# Mutations in an antibody Fv modelled against an acyl carrier protein

The target is an acyl carrier protein from Burkholderiales.

Target sequence: MTTTTLAGIRQAVIDSVQAIAPEADFAALDPRRPFREELDLDSFDFLNVLIELHARLGVEIPEADYARVGTLEALLAYLAARLDARSGP

Starting Fv, numbered sequentially along each chain: VH: EVQLVESGGGVVQPGGSLRLSCVASGFTSSDDGINWVRQAPGKGLEWVAFVWLEGNEKYYAESVRGRFTISRDDSKNTVFLQMDSLRPEDTAIYYCAKQETYVKPDGVVYVMDHWGQGTLVTVSS VL: QSALTQPASVSGSPGQSITISCTGTSSDVGDLDYASWYRQHPGEAPKAIIFDVSKRPSGISNRFSGSKFGNTASLTISGLQAEDEADYYCAAIGPGYATLFGGGTKVTVL

A model of the two together, with the target as the first chain:
Amino acid sequence: MTTTTLAGIRQAVIDSVQAIAPEADFAALDPRRPFREELDLDSFDFLNVLIELHARLGVEIPEADYARVGTLEALLAYLAARLDARSGP
Amino acid sequence: EVQLVESGGGVVQPGGSLRLSCVASGFTSSDDGINWVRQAPGKGLEWVAFVWLEGNEKYYAESVRGRFTISRDDSKNTVFLQMDSLRPEDTAIYYCAKQETYVKPDGVVYVMDHWGQGTLVTVSS
Amino acid sequence: QSALTQPASVSGSPGQSITISCTGTSSDVGDLDYASWYRQHPGEAPKAIIFDVSKRPSGISNRFSGSKFGNTASLTISGLQAEDEADYYCAAIGPGYATLFGGGTKVTVL
């Protein structure tokens, strides 16, 4: 059984986005706003980010779920649920 | 029990530098982070900087960007705030506070659930 | 820009209930879905009393409750006691993971 931390998931997201958009600035990102808009990613870039995440984490995000993973916070929560990672009180 | 102890405060002239330390013990999760929060005399709380306990991302308030640097030494469970080009407006009690992180179905929740007692920084001539 | 607005002061008599409001003044804080509240007694560090809108950390009296409606979060203190006299700050996460604090509300127990 593999334990995946929220920190590891967050790093995988950062690495996946930066593989597609190396200039992405996570230090200024609003984690509650659509990250495509915050990072100026088009729809093709978004799809490629999801492909990178699948390669790194083994999680495929179906198209029906794209609306649920549009912000960094929502994406992290979604991936954590799919990977059974947990944190909090 | 989580405990946070700040040190490194003192009196310094404008343009000077100080390095604050926050020594942390009793942590149970690497998914958390450390904030620096300051409070000028008689004023409210002002967030200053944040770093996750894992990863390399660092975050700063606009009022300190370019002058302050947050860093951590994992081998000593210590987070630092390097403060350069200090101004009288930086006079405050500086707290370090642990940010607890947990996940909900639709997002991530944060709370500063443990605070140190603060260290006083006075910038005056 | 200032993102969270609180009243400067609120007062009440022992045994009464009081409510402190916290209103988001820009879209950067959204509708306060994850608001938190901090109490600070004079000379002490702040202490979290509410997070995730309405949850209480361990050790916090059930006299403290939180709620939200739209972009306004509320902290209610029921059964007001002398030790409730303190400054209270709301908070939310904004751009760059900044914690945006309200200006604080001084609670006075008459």

All structures and outcomes here are computed predictions, and none has been measured in an experiment.

## 1. Heavy-chain 102 and light-chain 96

With tryptophan in place of heavy-chain Tyr102 and arginine in place of light-chain Gly96, predicted affinity falls. In CDR-H3, the tryptophan reaches the target's terminal Pro89, where tyrosine had no steady partner, and neighbouring Val103 picks up Ser87. In CDR-L3, the arginine keeps glycine's backbone hydrogen bond to target Leu29 and adds packing against Ala27 and Ala28. These added contacts do not explain the loss, and the starting design remains the parent.

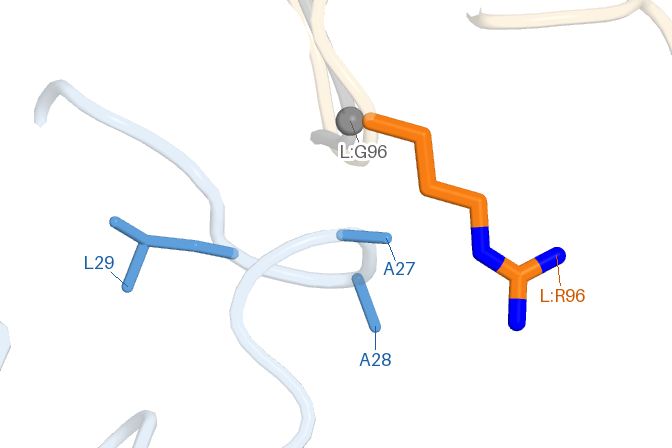
Arginine in place of light-chain Gly96 near Ala27, Ala28 and Leu29, with the old side chain gray, the new one orange and target residues blue. These views use one predicted model apiece and draw its polar contacts as dashes; some don't hold up in repeat predictions, and the text doesn't count them.

## 2. Heavy-chain 54 and 57

Proline in place of heavy-chain Glu54, together with glutamine in place of Glu57, comes out far behind in the prediction. The parent's CDR-H2 glutamates rest against Ala7 and Ile14 on a target helix, whereas the variant has no reliable placement. Proline may constrain the loop unfavorably, but the two effects cannot be separated.

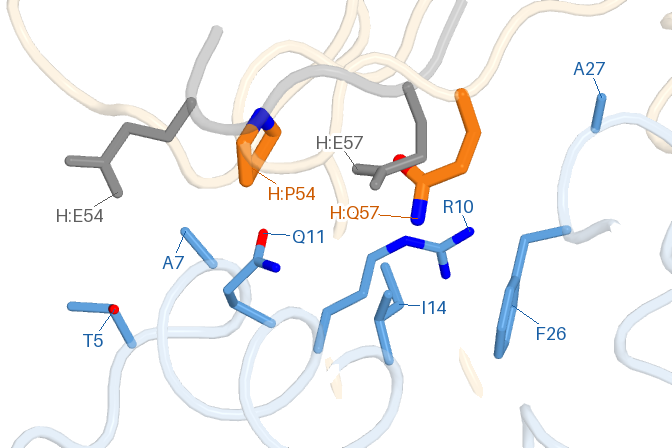
Proline and glutamine in place of heavy-chain Glu54 and Glu57, with target residues including Ala7, Arg10 and Ile14.

## 3. Light-chain 96 and 97

Isoleucine in place of light-chain Gly96 and arginine in place of Tyr97 are predicted to be severely damaging. In the parent, Gly96 bonds to the backbone of target Leu29 and Tyr97 lies against Pro31 and Leu72. The variant cannot be docked with confidence. A branched residue may strain the loop, and a charged one may suit those nonpolar partners poorly.

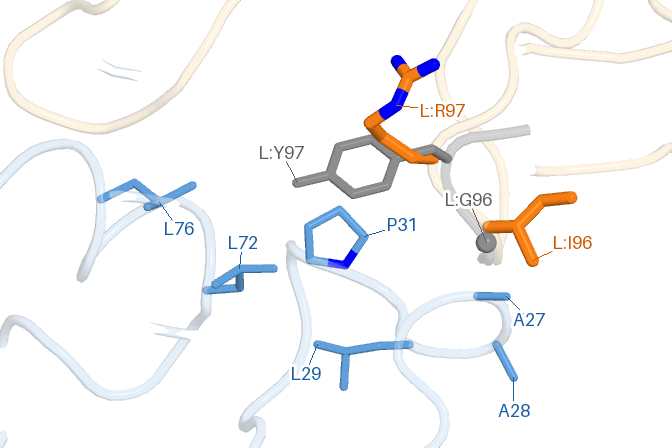
Isoleucine and arginine in place of light-chain Gly96 and Tyr97, with target residues including Leu29, Pro31 and Leu72.

## 4. Heavy-chain 107 and light-chain 95

Arginine in place of heavy-chain Gly107, with alanine in place of light-chain Pro95, gives a predicted gain. Like the glycine, Arg107 only brushes target Glu73 and Ala77, adding a slight touch on Ala74, while Ala95 meets Asp30 as proline did. The clearer change is at heavy-chain Val108, which now packs against target Leu6 and Leu76 and forms a backbone hydrogen bond with Glu73. CDR-H3 seems better seated, though either mutation could be responsible. This variant becomes the parent.

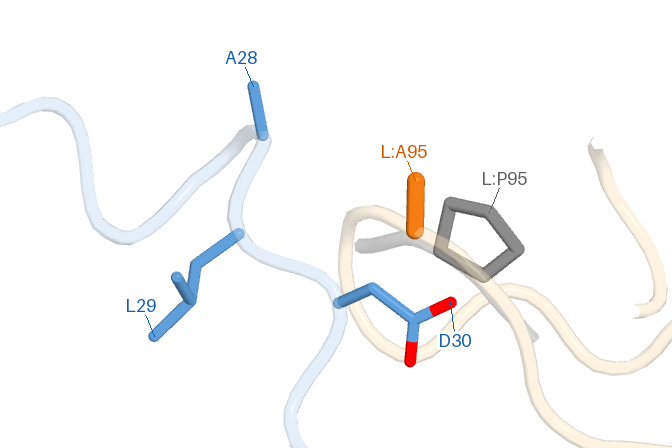
Alanine in place of light-chain Pro95, beside target Ala28, Leu29 and Asp30.

## 5. Heavy-chain 110

With phenylalanine in place of heavy-chain Tyr110, predicted binding is much weaker. This CDR-H3 tyrosine both packs against target Glu73 and hydrogen-bonds to it, and the variant yields no trustworthy pose. Only a hydroxyl is removed, which suggests that the polar link helps anchor the loop.

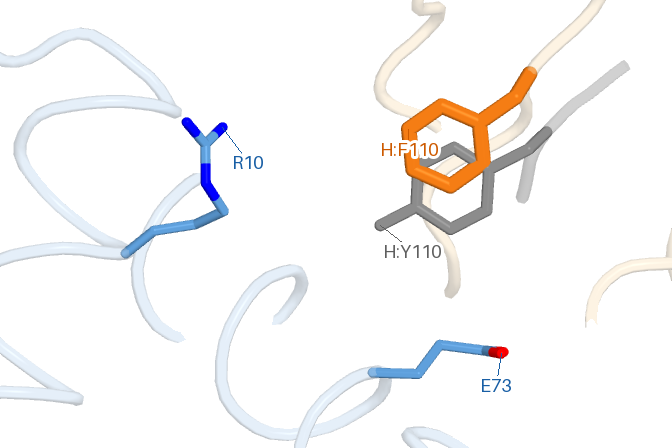
Phenylalanine in place of heavy-chain Tyr110, with target Arg10 and Glu73.

## 6. Heavy-chain 54

Glycine in place of heavy-chain Glu54 is predicted to be tolerated, with no clear change. Packing against target Ala7 dwindles to a graze, so the glutamate side chain apparently contributes little. The parent is retained.

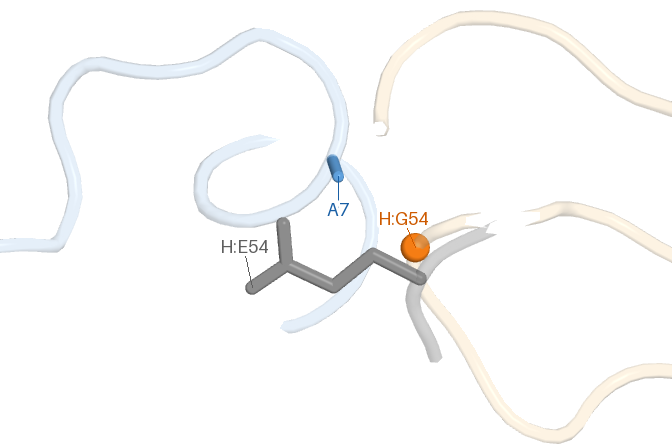
Glycine in place of heavy-chain Glu54, near target Ala7.

## 7. Light-chain 57

Leucine in place of light-chain Pro57 leaves predicted affinity about level. Neither residue at this CDR-L2 position keeps a steady contact with the target, which fits the neutral result. The parent again stays.

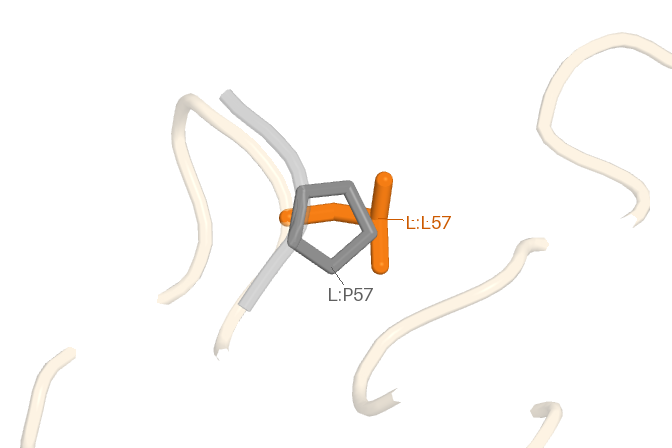
Leucine in place of light-chain Pro57, with no target residue near enough to draw.

## 8. Heavy-chain 54 and 100, and light-chain 57

Glycines in place of heavy-chain Glu54 and Glu100, combined with leucine in place of light-chain Pro57, come out ahead in the prediction. Gly54 again grazes target Ala7, and the other two positions make no steady contact before or after. However, heavy-chain Tyr110 gains a hydrogen bond to target Arg10, while light-chain Tyr97 loses its packing against Glu73.

Since Gly54 and Leu57 are each neutral alone, Gly100 may be letting CDR-H3 settle differently, but it is never tested by itself. All three pass into the new parent.

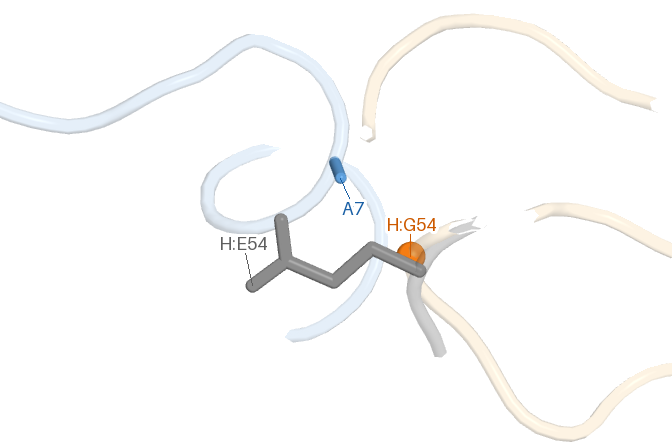
Glycine in place of heavy-chain Glu54, shown with target Ala7.

## 9. Heavy-chain 110 in the new parent

Phenylalanine in place of heavy-chain Tyr110 brings a predicted loss in this background. The ring still lies against target Glu73, but the hydrogen bonds to Arg10 and Glu73 disappear. The penalty is milder than in step 5, yet both results point to the value of a hydroxyl that can donate and accept between oppositely charged side chains.

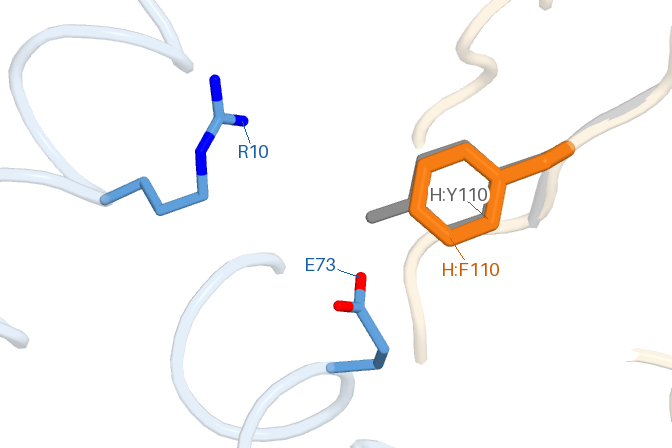
Phenylalanine in place of heavy-chain Tyr110, next to target Arg10 and Glu73.

## 10. Light-chain 93 and 96

Predicted affinity falls with asparagine in place of light-chain Ile93 and arginine in place of Gly96. The backbone hydrogen bond between position 93 and target Arg32 gives way to a marginal contact. Arg96 preserves the bond to Leu29 and adds packing against Ala28. The lost Arg32 link is a plausible cause, although Arg96 also features in the loss at step 1.

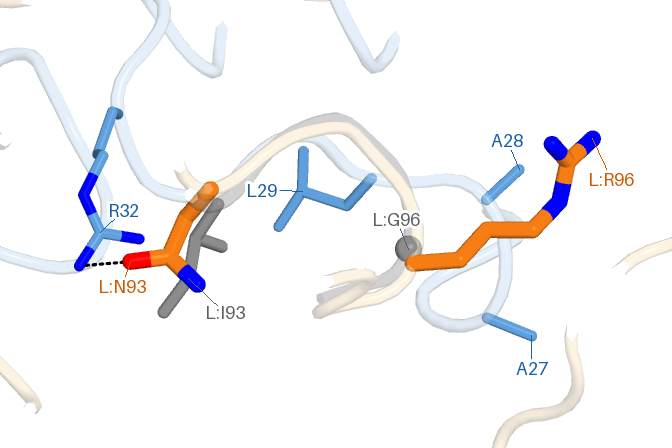
Asparagine and arginine in place of light-chain Ile93 and Gly96, with target Ala27, Ala28, Leu29 and Arg32.

## 11. Heavy-chain 105

Leucine in place of heavy-chain Pro105 comes out behind in the prediction. Both residues merely skim target Ala77, so the contacts offer no explanation. Proline's rigid ring may help shape CDR-H3.

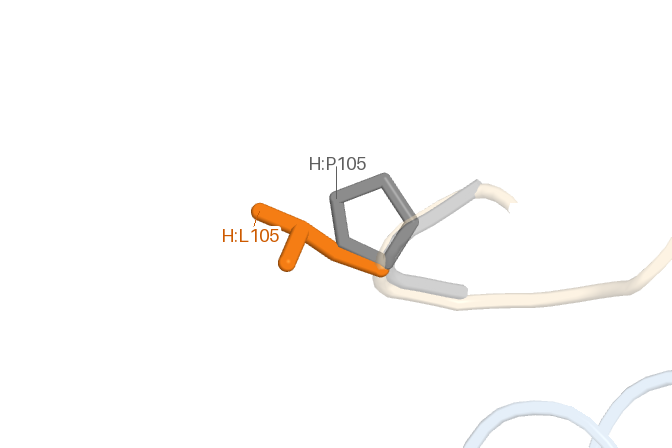
Leucine in place of heavy-chain Pro105, with no target residue within drawing range.

## 12. Heavy-chain 57, 59 and 105

Predicted binding is weaker with aspartate in place of heavy-chain Glu57, phenylalanine in place of Tyr59 and isoleucine in place of Pro105. The contacts hardly change: position 57 grazes target Ile14, 59 packs against Ala27, and 105 skims Ala77. Step 11 makes removal of the proline a suspect, without clearing the other mutations.

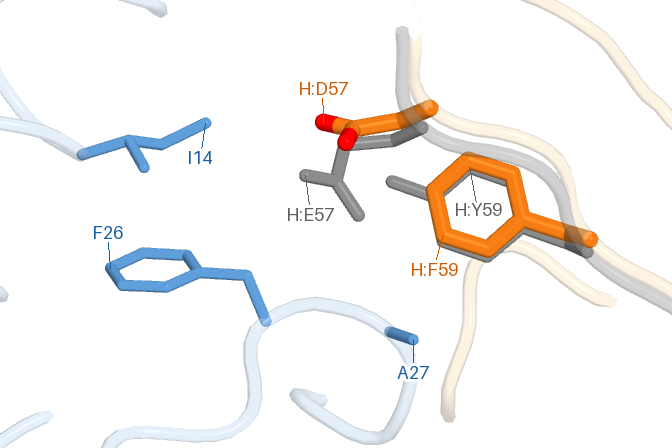
Aspartate and phenylalanine in place of heavy-chain Glu57 and Tyr59, with target Ile14, Phe26 and Ala27.

## 13. Light-chain 31 and 94

Threonine in place of light-chain Asp31 and tyrosine in place of Gly94 produce a large predicted loss. Thr31, in CDR-L1, brushes target Arg32, where aspartate had no steady contact. Tyr94 packs against that arginine, whereas glycine lay lightly along Asp30, Pro31 and Arg32.

The binder shifts, and light-chain Tyr34, Ala95 and Tyr97 gain contacts with target Glu73, Pro31 and Leu72, respectively. Meanwhile, heavy-chain Val103 leaves Ala77, and Val108 loses both Leu76 and its backbone bond to Glu73. The bulky ring may be levering CDR-H3 away, though it is not tested alone.

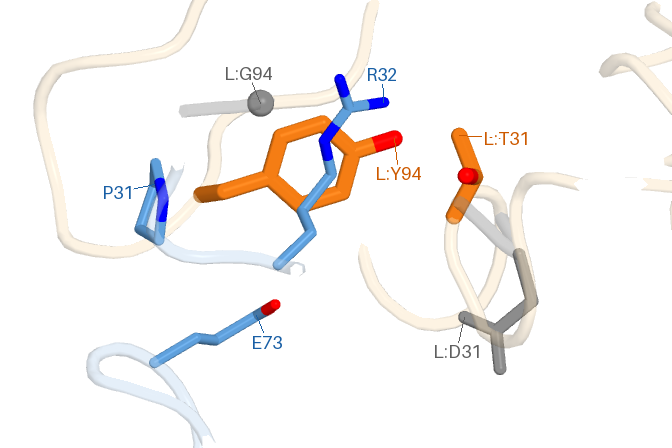
Threonine and tyrosine in place of light-chain Asp31 and Gly94, with the old binder laid onto the new pose near target Pro31, Arg32 and Glu73.

## 14. Heavy-chain 106, 107 and 110

Threonine in place of heavy-chain Asp106, histidine in place of Arg107 and lysine in place of Tyr110 make predicted affinity fall sharply. In the parent, Asp106 grazes target Ala74 and Ala77, Arg107 now packs against Glu73, and Tyr110 bridges Arg10 and Glu73. No dependable pose emerges for the variant. Losing the tyrosine probably contributes, given steps 5 and 9, and lysine could also be repelled by Arg10.

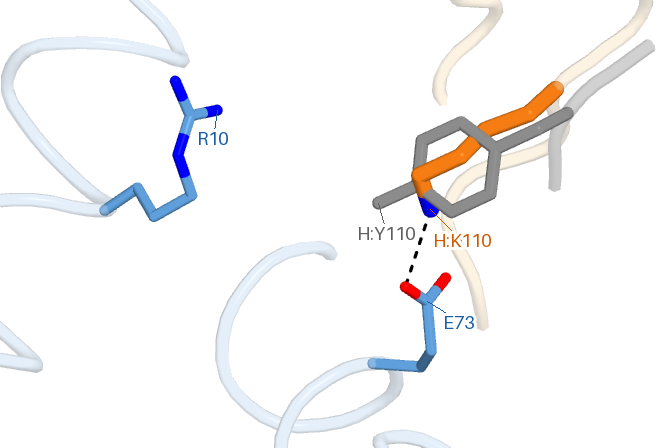
Lysine in place of heavy-chain Tyr110, with target Arg10 and Glu73.

## 15. Heavy-chain 59

On its own, phenylalanine in place of heavy-chain Tyr59 is predicted to be advantageous. The ring stays against target Ala27, and light-chain Tyr97 regains its packing against Glu73. Facing a methyl group, the hydroxyl may have little to offer. The loss in step 12 therefore probably arises from the accompanying mutations. Phe59 joins the parent.

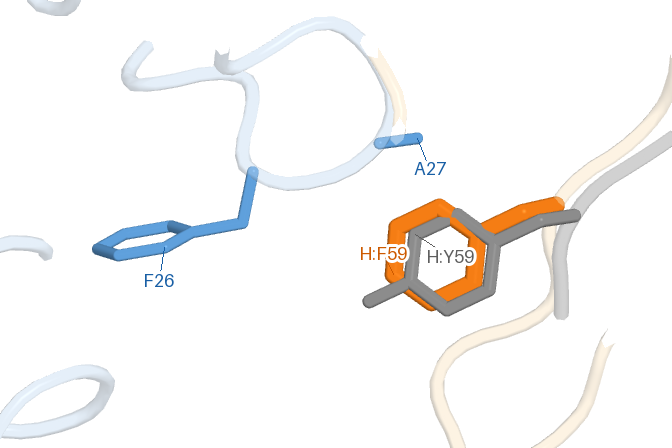
Phenylalanine in place of heavy-chain Tyr59, beside target Phe26 and Ala27.

## 16. Light-chain 93

With leucine in place of light-chain Ile93, predicted binding is stronger. Leucine keeps the backbone hydrogen bond to target Arg32 and adds packing against Pro31 and Arg32, while light-chain Tyr97 gains a hydrogen bond to Arg10. Moving the branch one carbon outward seems to fit this target loop better, and the mutation is kept.

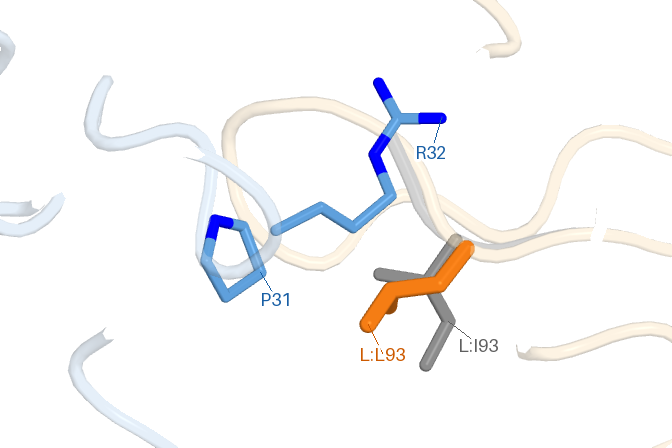
Leucine in place of light-chain Ile93, beside target Pro31 and Arg32.

## What the predictions favor against this target

The design from step 16 is the best overall, far ahead of the start in the prediction and with a confidently modelled interface. It carries heavy-chain Gly54, Phe59, Gly100 and Arg107, and light-chain Leu57, Leu93 and Ala95.

Final sequence: VH: EVQLVESGGGVVQPGGSLRLSCVASGFTSSDDGINWVRQAPGKGLEWVAFVWLGGNEKFYAESVRGRFTISRDDSKNTVFLQMDSLRPEDTAIYYCAKQGTYVKPDRVVYVMDHWGQGTLVTVSS VL: QSALTQPASVSGSPGQSITISCTGTSSDVGDLDYASWYRQHPGEAPKAIIFDVSKRLSGISNRFSGSKFGNTASLTISGLQAEDEADYYCAALGAGYATLFGGGTKVTVL

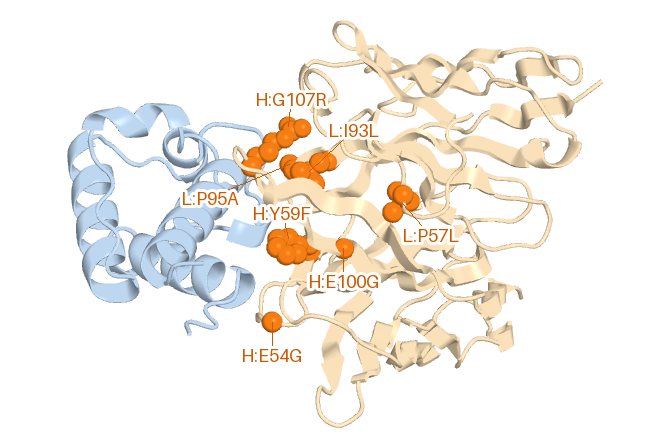
The final complex, with the target pale blue, the binder pale orange and side chains that differ from the start as orange spheres.

At target Arg10 and Glu73, the predictions favor aromatic side chains that can hydrogen-bond. Heavy-chain Tyr110 is the best-supported example, and light-chain Tyr97 bonds to the same pair. Heavy-chain Trp52 and Arg107 add packing against Arg10 and Glu73, respectively.

On the surrounding helices, the favored design relies largely on nonpolar packing. Heavy-chain Val103 and Val108 together cover target Leu6, Leu76 and Ala77, and Phe59 suits Ala27 better than tyrosine does. Heavy-chain Asp31 adds hydrogen bonds to the backbone of Leu6 and Ala7, and Glu57 rests on Ile14.

The target loop from Leu29 to Arg32 is held by backbone hydrogen bonds and close packing. Light-chain Gly96 pairs with Leu29, Ala95 meets Asp30, and Asp28, Val29 and Leu93 bond to Arg32, with Tyr34 alongside. Leucine is preferred to isoleucine at light-chain 93.

The predictions argue against removing the heavy-chain Tyr110 hydroxyl or replacing heavy-chain Pro105 with a large aliphatic residue. They also discourage bulk at light-chain Gly94 and Gly96, although that evidence comes only from combined mutations. Extra contacts at those positions do not by themselves bring a predicted gain.